Changes to a minibinder against an acetyltransferase

The target is an acetyltransferase, or possibly one domain of it: MILPVAGADPTLRPSFSFRNRLARGAWGLCWVLFFRTSPRPFHAWRSLLLRLFGATLGTACHFYPKSKIWAPWNLTCEDRVSVGDDAELYNPSHFYLASHCIISQGAYLCGASHDYNDREFAMISFPMKIGAYAWICARAIVHPRVNVGTGAILGLGSIATSDLEPFGIYVGLPARKVKERLRASVPEQYRHH

The starting binder: DMLGSYAAKFKAAFMIYYLYGLKKSGEASDEAIEAQAKKIMKHAKDNGIDEDSVQLLIDMILQ

Modelled complex:
Amino acid sequence: MILPVAGADPTLRPSFSFRNRLARGAWGLCWVLFFRTSPRPFHAWRSLLLRLFGATLGTACHFYPKSKIWAPWNLTCEDRVSVGDDAELYNPSHFYLASHCIISQGAYLCGASHDYNDREFAMISFPMKIGAYAWICARAIVHPRVNVGTGAILGLGSIATSDLEPFGIYVGLPARKVKERLRASVPEQYRHH
Amino acid sequence: DMLGSYAAKFKAAFMIYYLYGLKKSGEASDEAIEAQAKKIMKHAKDNGIDEDSVQLLIDMILQ
Repeated sequence: MILPVAGADPTLRPSFSFRNRLARGAWGLCWVLFFRTSPRPFHAWRSLLLRLFGATLGTACHFYPKSKIWAPWNLTCEDRVSVGDDAELYNPSHFYLASHCIISQGAYLCGASHDYNDREFAMISFPMKIGAYAWICARAIVHPRVNVGTGAILGLGSIATSDLEPFGIYVGLPARKVKERLRASVPEQYRHH
Repeated sequence: DMLGSYAAKFKAAFMIYYLYGLKKSGEASDEAIEAQAKKIMKHAKDNGIDEDSVQLLIDMILQ
């Protein structure tokens, strides 16, 4: 319900209410029974399942059978978003995936951490935005509090610990900008973000 | 949509899966297949499930 803004104060201790635990259990069962068992071309089926559990999805989104979405009710995708096998969207707070972005195989988008200064290590969750035409390459990791700019690329196996500038190409552990992506590689309306 | 009512969601998934099974078996009559599709659409409407997405799936199954 809360719509946190990137870079804003973290959501203090996301709810672990019975309602949230029930919702996550029901989604987990649906995922095991209907989602991951579906044939790979059945993207419309997997999109319907996500929408049944509260996701807002544009057209032609491709969620592959082994993709893991922690909370579909905290997910908004524009058109033509792709999420590969074993990619994990760990989203106790809201994730926004803009048009044509690609979350490749085994990538991990982490939306929460724990407060190590808290005696009980309370969870702190953060929203995340992935810009249009951004490409999170295979096995890459996006840390909590990180947003990815339009057209940005996070290289294979890289770890983003701070925001990625639009059209920046980032690699490494931690990732550093090494190159600029050609803005002509995306449609004109996205080139000036 | 009814708060926390997951039964309607699972029923929808099951009904669509059952339609797929009927079509793939090749043994169900056209009347039985059409009746199931109508049941699915009524269920979606009655429970606030996205009818366009459901209709798309039905159309893909029946091709």

All structures and shifts in binding described here are computed predictions, not measurements.

Step 1. Problem: Y17K, in helix 1 of the starting binder: keep or toss? Solution: Keep; predicted binding improves. Y17 has no lasting contact with the target, whereas K17 rests against target F34, probably through the hydrocarbon part of its side chain. This variant becomes the baseline, the best design so far, on which the next change is made.

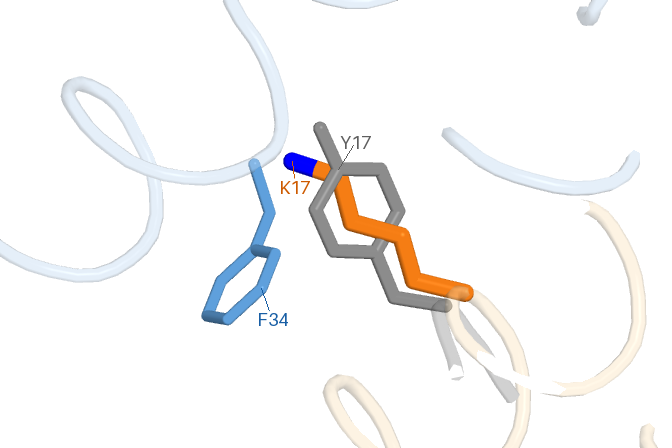
Y17K beside target F34, with the old side chain in gray, the new one in orange and the target in blue. The close-ups each come from a single predicted structure, whose polar contacts are dashed; the discussion ignores those that don't recur across predictions.

Step 2. Problem: Does L56E, in helix 3, make the binder hold more tightly than the baseline? Solution: Yes, it is predicted to bind far more tightly. Neither side chain keeps steady contact with the target, so the contacts do not explain the gain, though glutamate may suit a solvent-facing position better. The baseline is now Y17K+L56E.

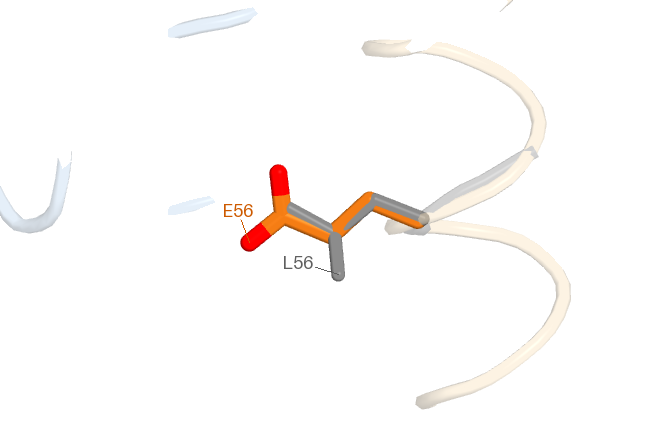
L56E, with no target residue near enough to show.

Step 3. Problem: How does F10W, in helix 1, alter recognition of the target? Solution: Predicted recognition worsens greatly. F10 nestles among target A26, L29, C30, F34 and F53. W10 hydrogen-bonds to the backbone of target A26 but packs against L29 alone, suggesting that its larger ring fits this hydrophobic pocket poorly. F10 stays.

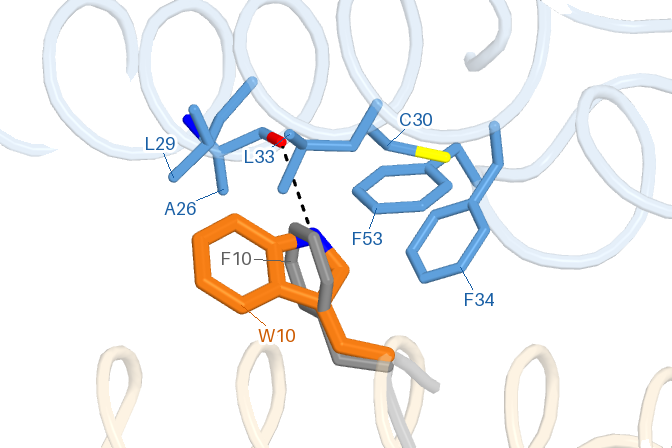
F10W among target A26, L29, C30, L33, F34 and F53.

Step 4. Problem: How does I16F, in helix 1, rate as a change to binding? Solution: Very harmful, by prediction. I16 lies against target W45, and F16 reaches target L48 as well. The added contact does not explain the loss; perhaps the rigid ring is too bulky here. I16 stays.

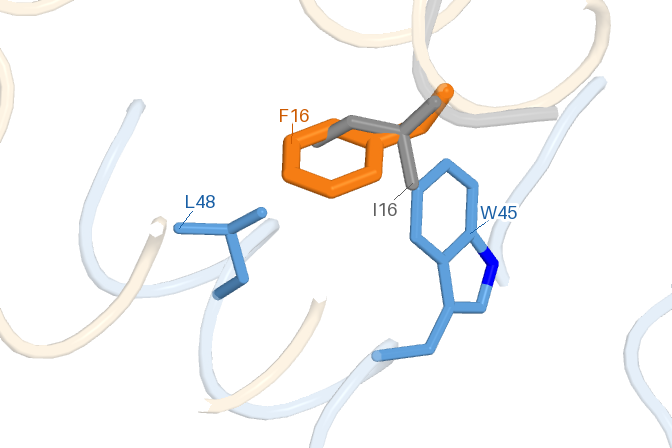
I16F with target W45 and L48.

Step 5. Problem: Does A13Y, in helix 1, hurt or help binding? Solution: It hurts predicted binding badly. The small A13 sits against target F34, while the tyrosine variant cannot be placed reliably on the target. Crowding by the ring is plausible, but there are no dependable contacts to confirm it. A13 stays.

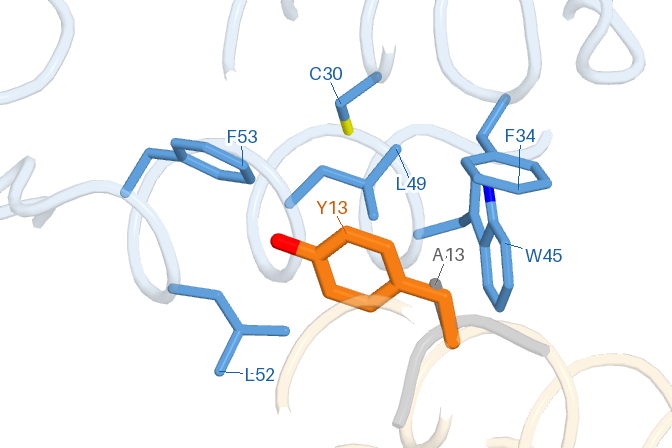
A13Y with target C30, F34, W45, L49, L52 and F53.

Step 6. Problem: Would S53Q, in helix 3, compromise the binder's hold? Solution: Yes, the hold is expected to weaken. S53 hydrogen-bonds to target R51, and Q53 does the same while also leaning on that arginine. No contact is lost, so the cost may lie in pinning down a longer, more flexible side chain. S53 stays.

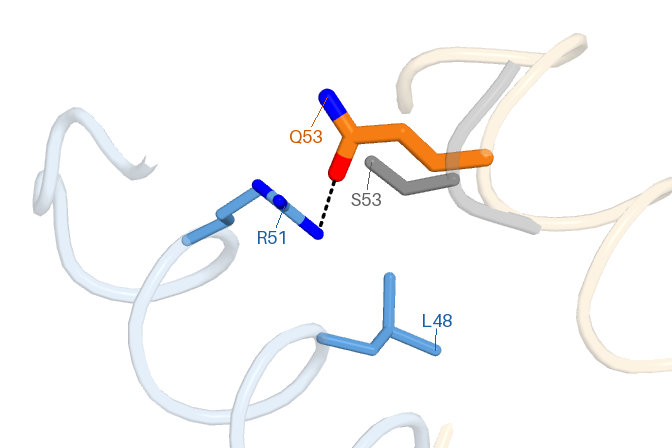
S53Q near target L48 and R51.

Step 7. Problem: Y20R, in helix 1: keep or toss? Solution: Toss; predicted binding worsens. Both side chains meet target F42, and binder A13 gains a contact with target W45. A flexible, charged arginine is probably a poorer partner for the F42 ring than an aromatic tyrosine.

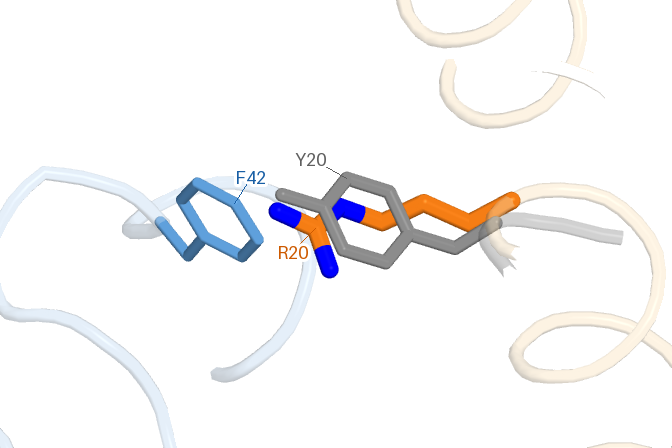
Y20R beside target F42.

Step 8. Problem: With L3M in helix 1, does the binder bind more tightly than the baseline? Solution: No, computed binding is essentially unchanged. L3 only grazes target L22, and M3 settles against it, but this extra hydrophobic contact seems to matter little. L3 stays.

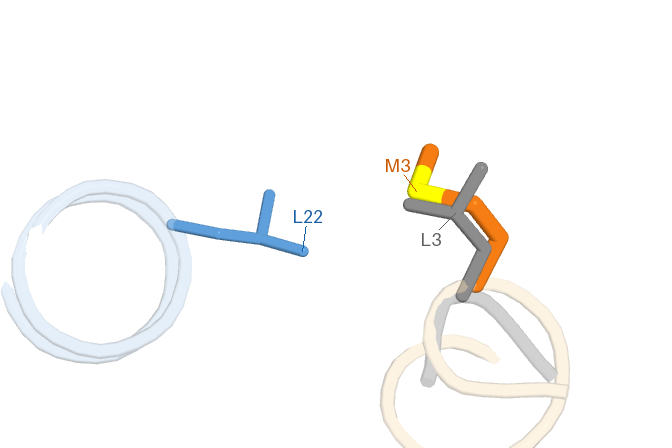
L3M beside target L22.

Step 9. Problem: How does Y20L alter recognition of the target? Solution: Modelled recognition worsens. Y20 lies against target F42, which L20 hardly reaches. Together with the arginine result, this suggests that the position needs an aromatic ring, with neither length nor hydrophobicity sufficient alone. Y20 stays.

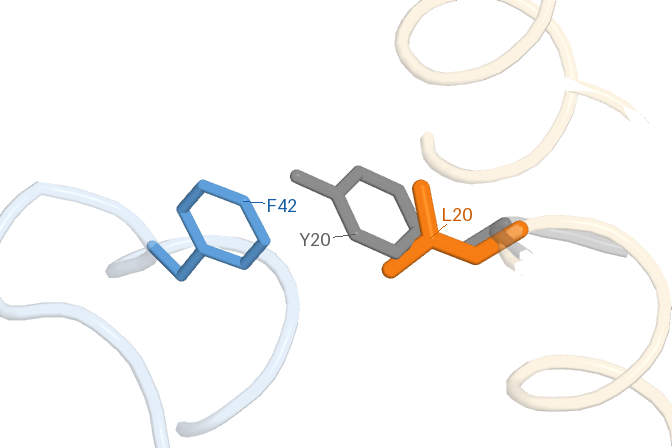
Y20L beside target F42.

Step 10. Problem: How does L57V, in helix 3, rate as a change to binding? Solution: Beneficial, by prediction. V57 retains leucine's contacts with target A44, W45 and L48. Meanwhile, binder E56 comes to rest on target A44, and binder M60 moves from A44 to target F42. The shorter side chain may let helix 3 seat more snugly. The baseline is now Y17K+L56E+L57V.

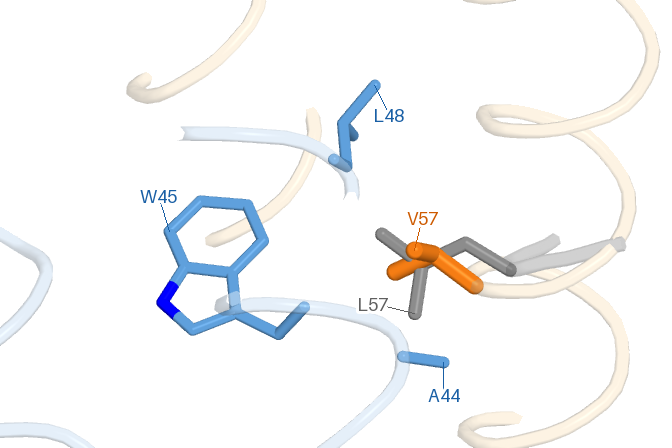
L57V with target A44, W45 and L48.

Step 11. Problem: Does S53D hurt or help binding? Solution: Neither, as modelled. Serine's hydrogen bond to target R51 gives way to a salt bridge and packing with the same residue. The cost of stripping water from the charges may offset their attraction. S53 stays.

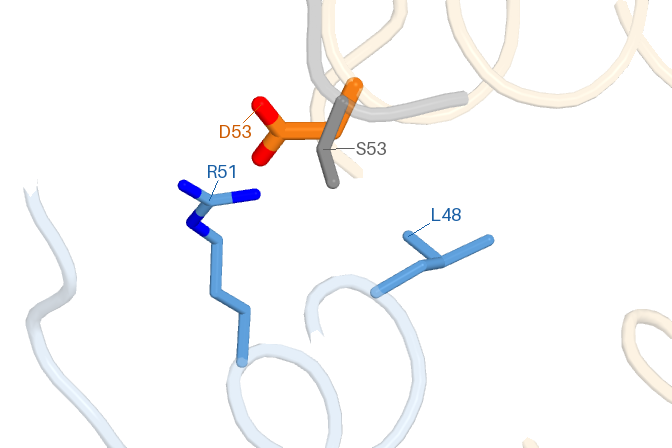
S53D near target L48 and R51.

Step 12. Problem: Would A13M compromise the binder's hold? Solution: Unlikely; the predicted hold stays about the same. Where A13 touches only target F34, M13 also reaches C30, W45, L49, L52 and F53, while binder K9 loses its contact with target F53. Flexible methionine apparently fits where tyrosine does not, yet filling the space brings no clear gain. A13 stays.

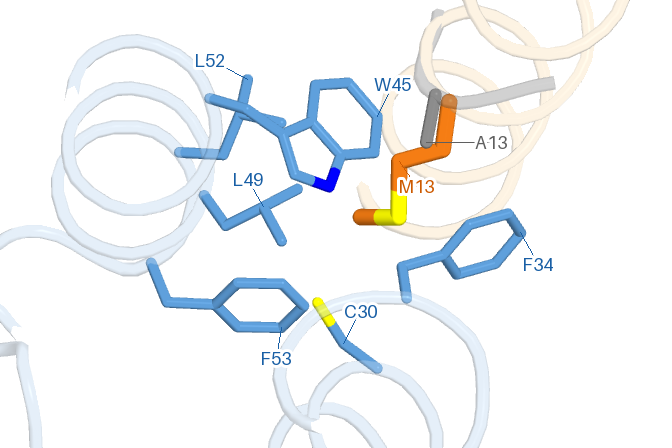
A13M among target C30, F34, W45, L49, L52 and F53.

Step 13. Problem: M2Y, near the start of helix 1: keep or toss? Solution: Either; predicted binding is about the same. Both side chains lie against target R19 and L22, and tyrosine adds a hydrogen bond to R19, which may be worth little where water competes for it. The baseline retains M2.

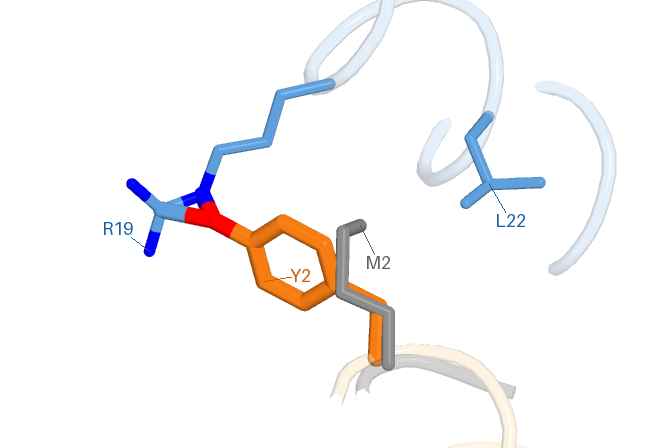
M2Y with target R19 and L22.

Step 14. Problem: Does the M2S variant bind more tightly than the baseline? Solution: No, modelled binding is essentially unchanged. Serine gives up methionine's contacts with target R19 and L22 and forms no lasting replacement. Since neither adding nor removing contacts matters here, the position appears peripheral. M2 stays.

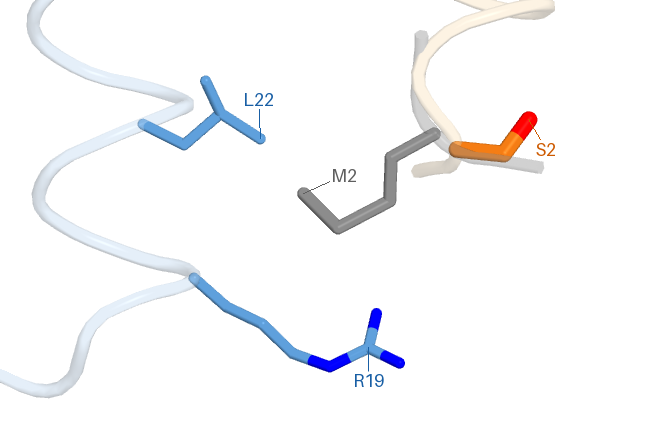
M2S with target R19 and L22.

Step 15. Problem: How does F10I alter recognition of the target? Solution: Predicted recognition worsens. I10 merely brushes target C30 and F34, losing phenylalanine's close fit against these and A26, L29 and F53. Isoleucine seems too short for the pocket, as tryptophan seems too large. F10 stays.

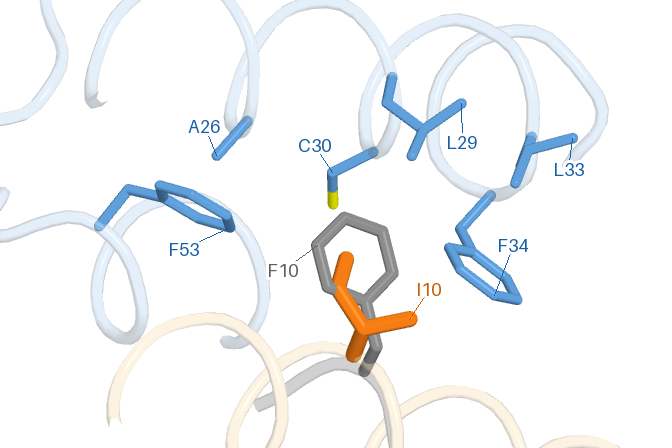
F10I among target A26, L29, C30, L33, F34 and F53.

Step 16. Problem: How does A13V rate as a change to binding? Solution: Neutral, by prediction. V13 keeps alanine's contact with target F34 and adds W45. Binder S53 now also leans on target R51, while binder F10 loses touch with target L29. The modest extra bulk seems to be absorbed by small adjustments. A13 stays.

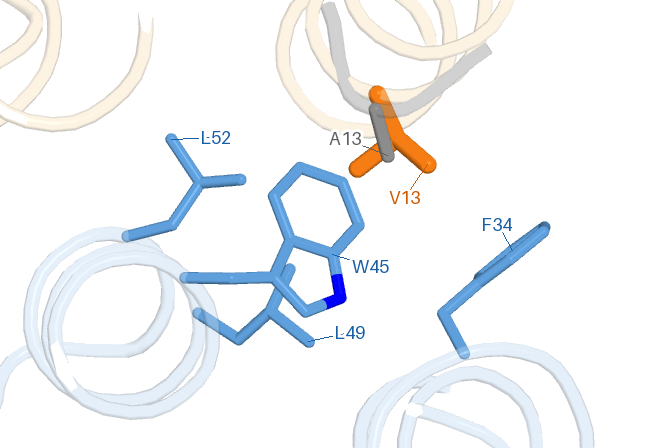
A13V with target F34, W45, L49 and L52.

Step 17. Problem: Does F14I, in helix 1, hurt or help binding? Solution: Neither, as computed. Both F14 and I14 rest against target F34, suggesting that this hydrophobic contact does not require a ring on the binder. F14 stays.

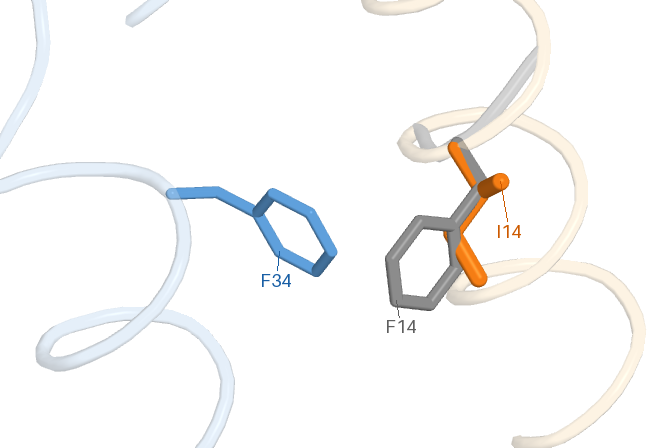
F14I beside target F34.

The best design overall is Y17K+L56E+L57V, which has a confidently modelled interface and is predicted to bind far better than the start: DMLGSYAAKFKAAFMIKYLYGLKKSGEASDEAIEAQAKKIMKHAKDNGIDEDSVQEVIDMILQ

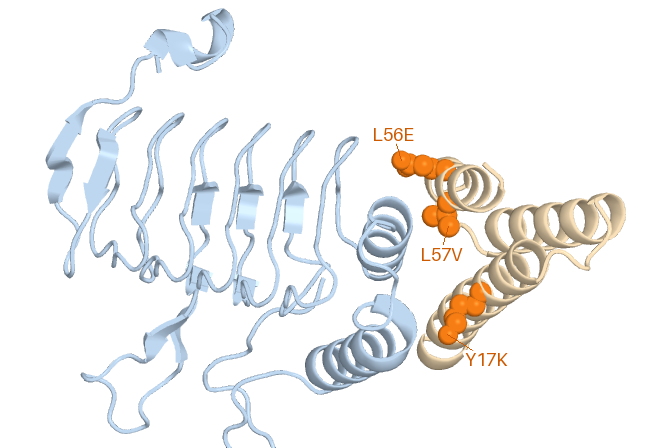
The final complex, with the target in pale blue, the binder in pale orange and the side chains changed by Y17K+L56E+L57V as orange spheres.

The predictions favor a binder that lays helices 1 and 3 across a mostly hydrophobic target surface, with side chains closely matched in size. On helix 1, they favor phenylalanine at position 10 in the pocket formed by target A26, L29, C30, F34 and F53, isoleucine at 16 against target W45, and tyrosine at 20 against target F42. Beside target F34, lysine is preferred to tyrosine at binder position 17, and position 13 accepts alanine, valine or methionine. Binder Y6, K9, I49, V54 and M60 also contact the target, but their preferences are untested.

On helix 3, the predictions favor valine over leucine at 57, against target A44, W45 and L48, and a short polar residue, serine or aspartate, at 53 beside target R51. They strongly prefer glutamate to leucine at 56, for reasons the contacts leave open.

The changes most to avoid, by prediction, put larger rings at binder positions 10, 13 and 16. Isoleucine at 10, arginine or leucine at 20 and glutamine at 53 are also disfavored, while the changes tried at 2, 3 and 14 make little difference. On this target, a good fit at the sensitive positions appears to matter more than added contacts.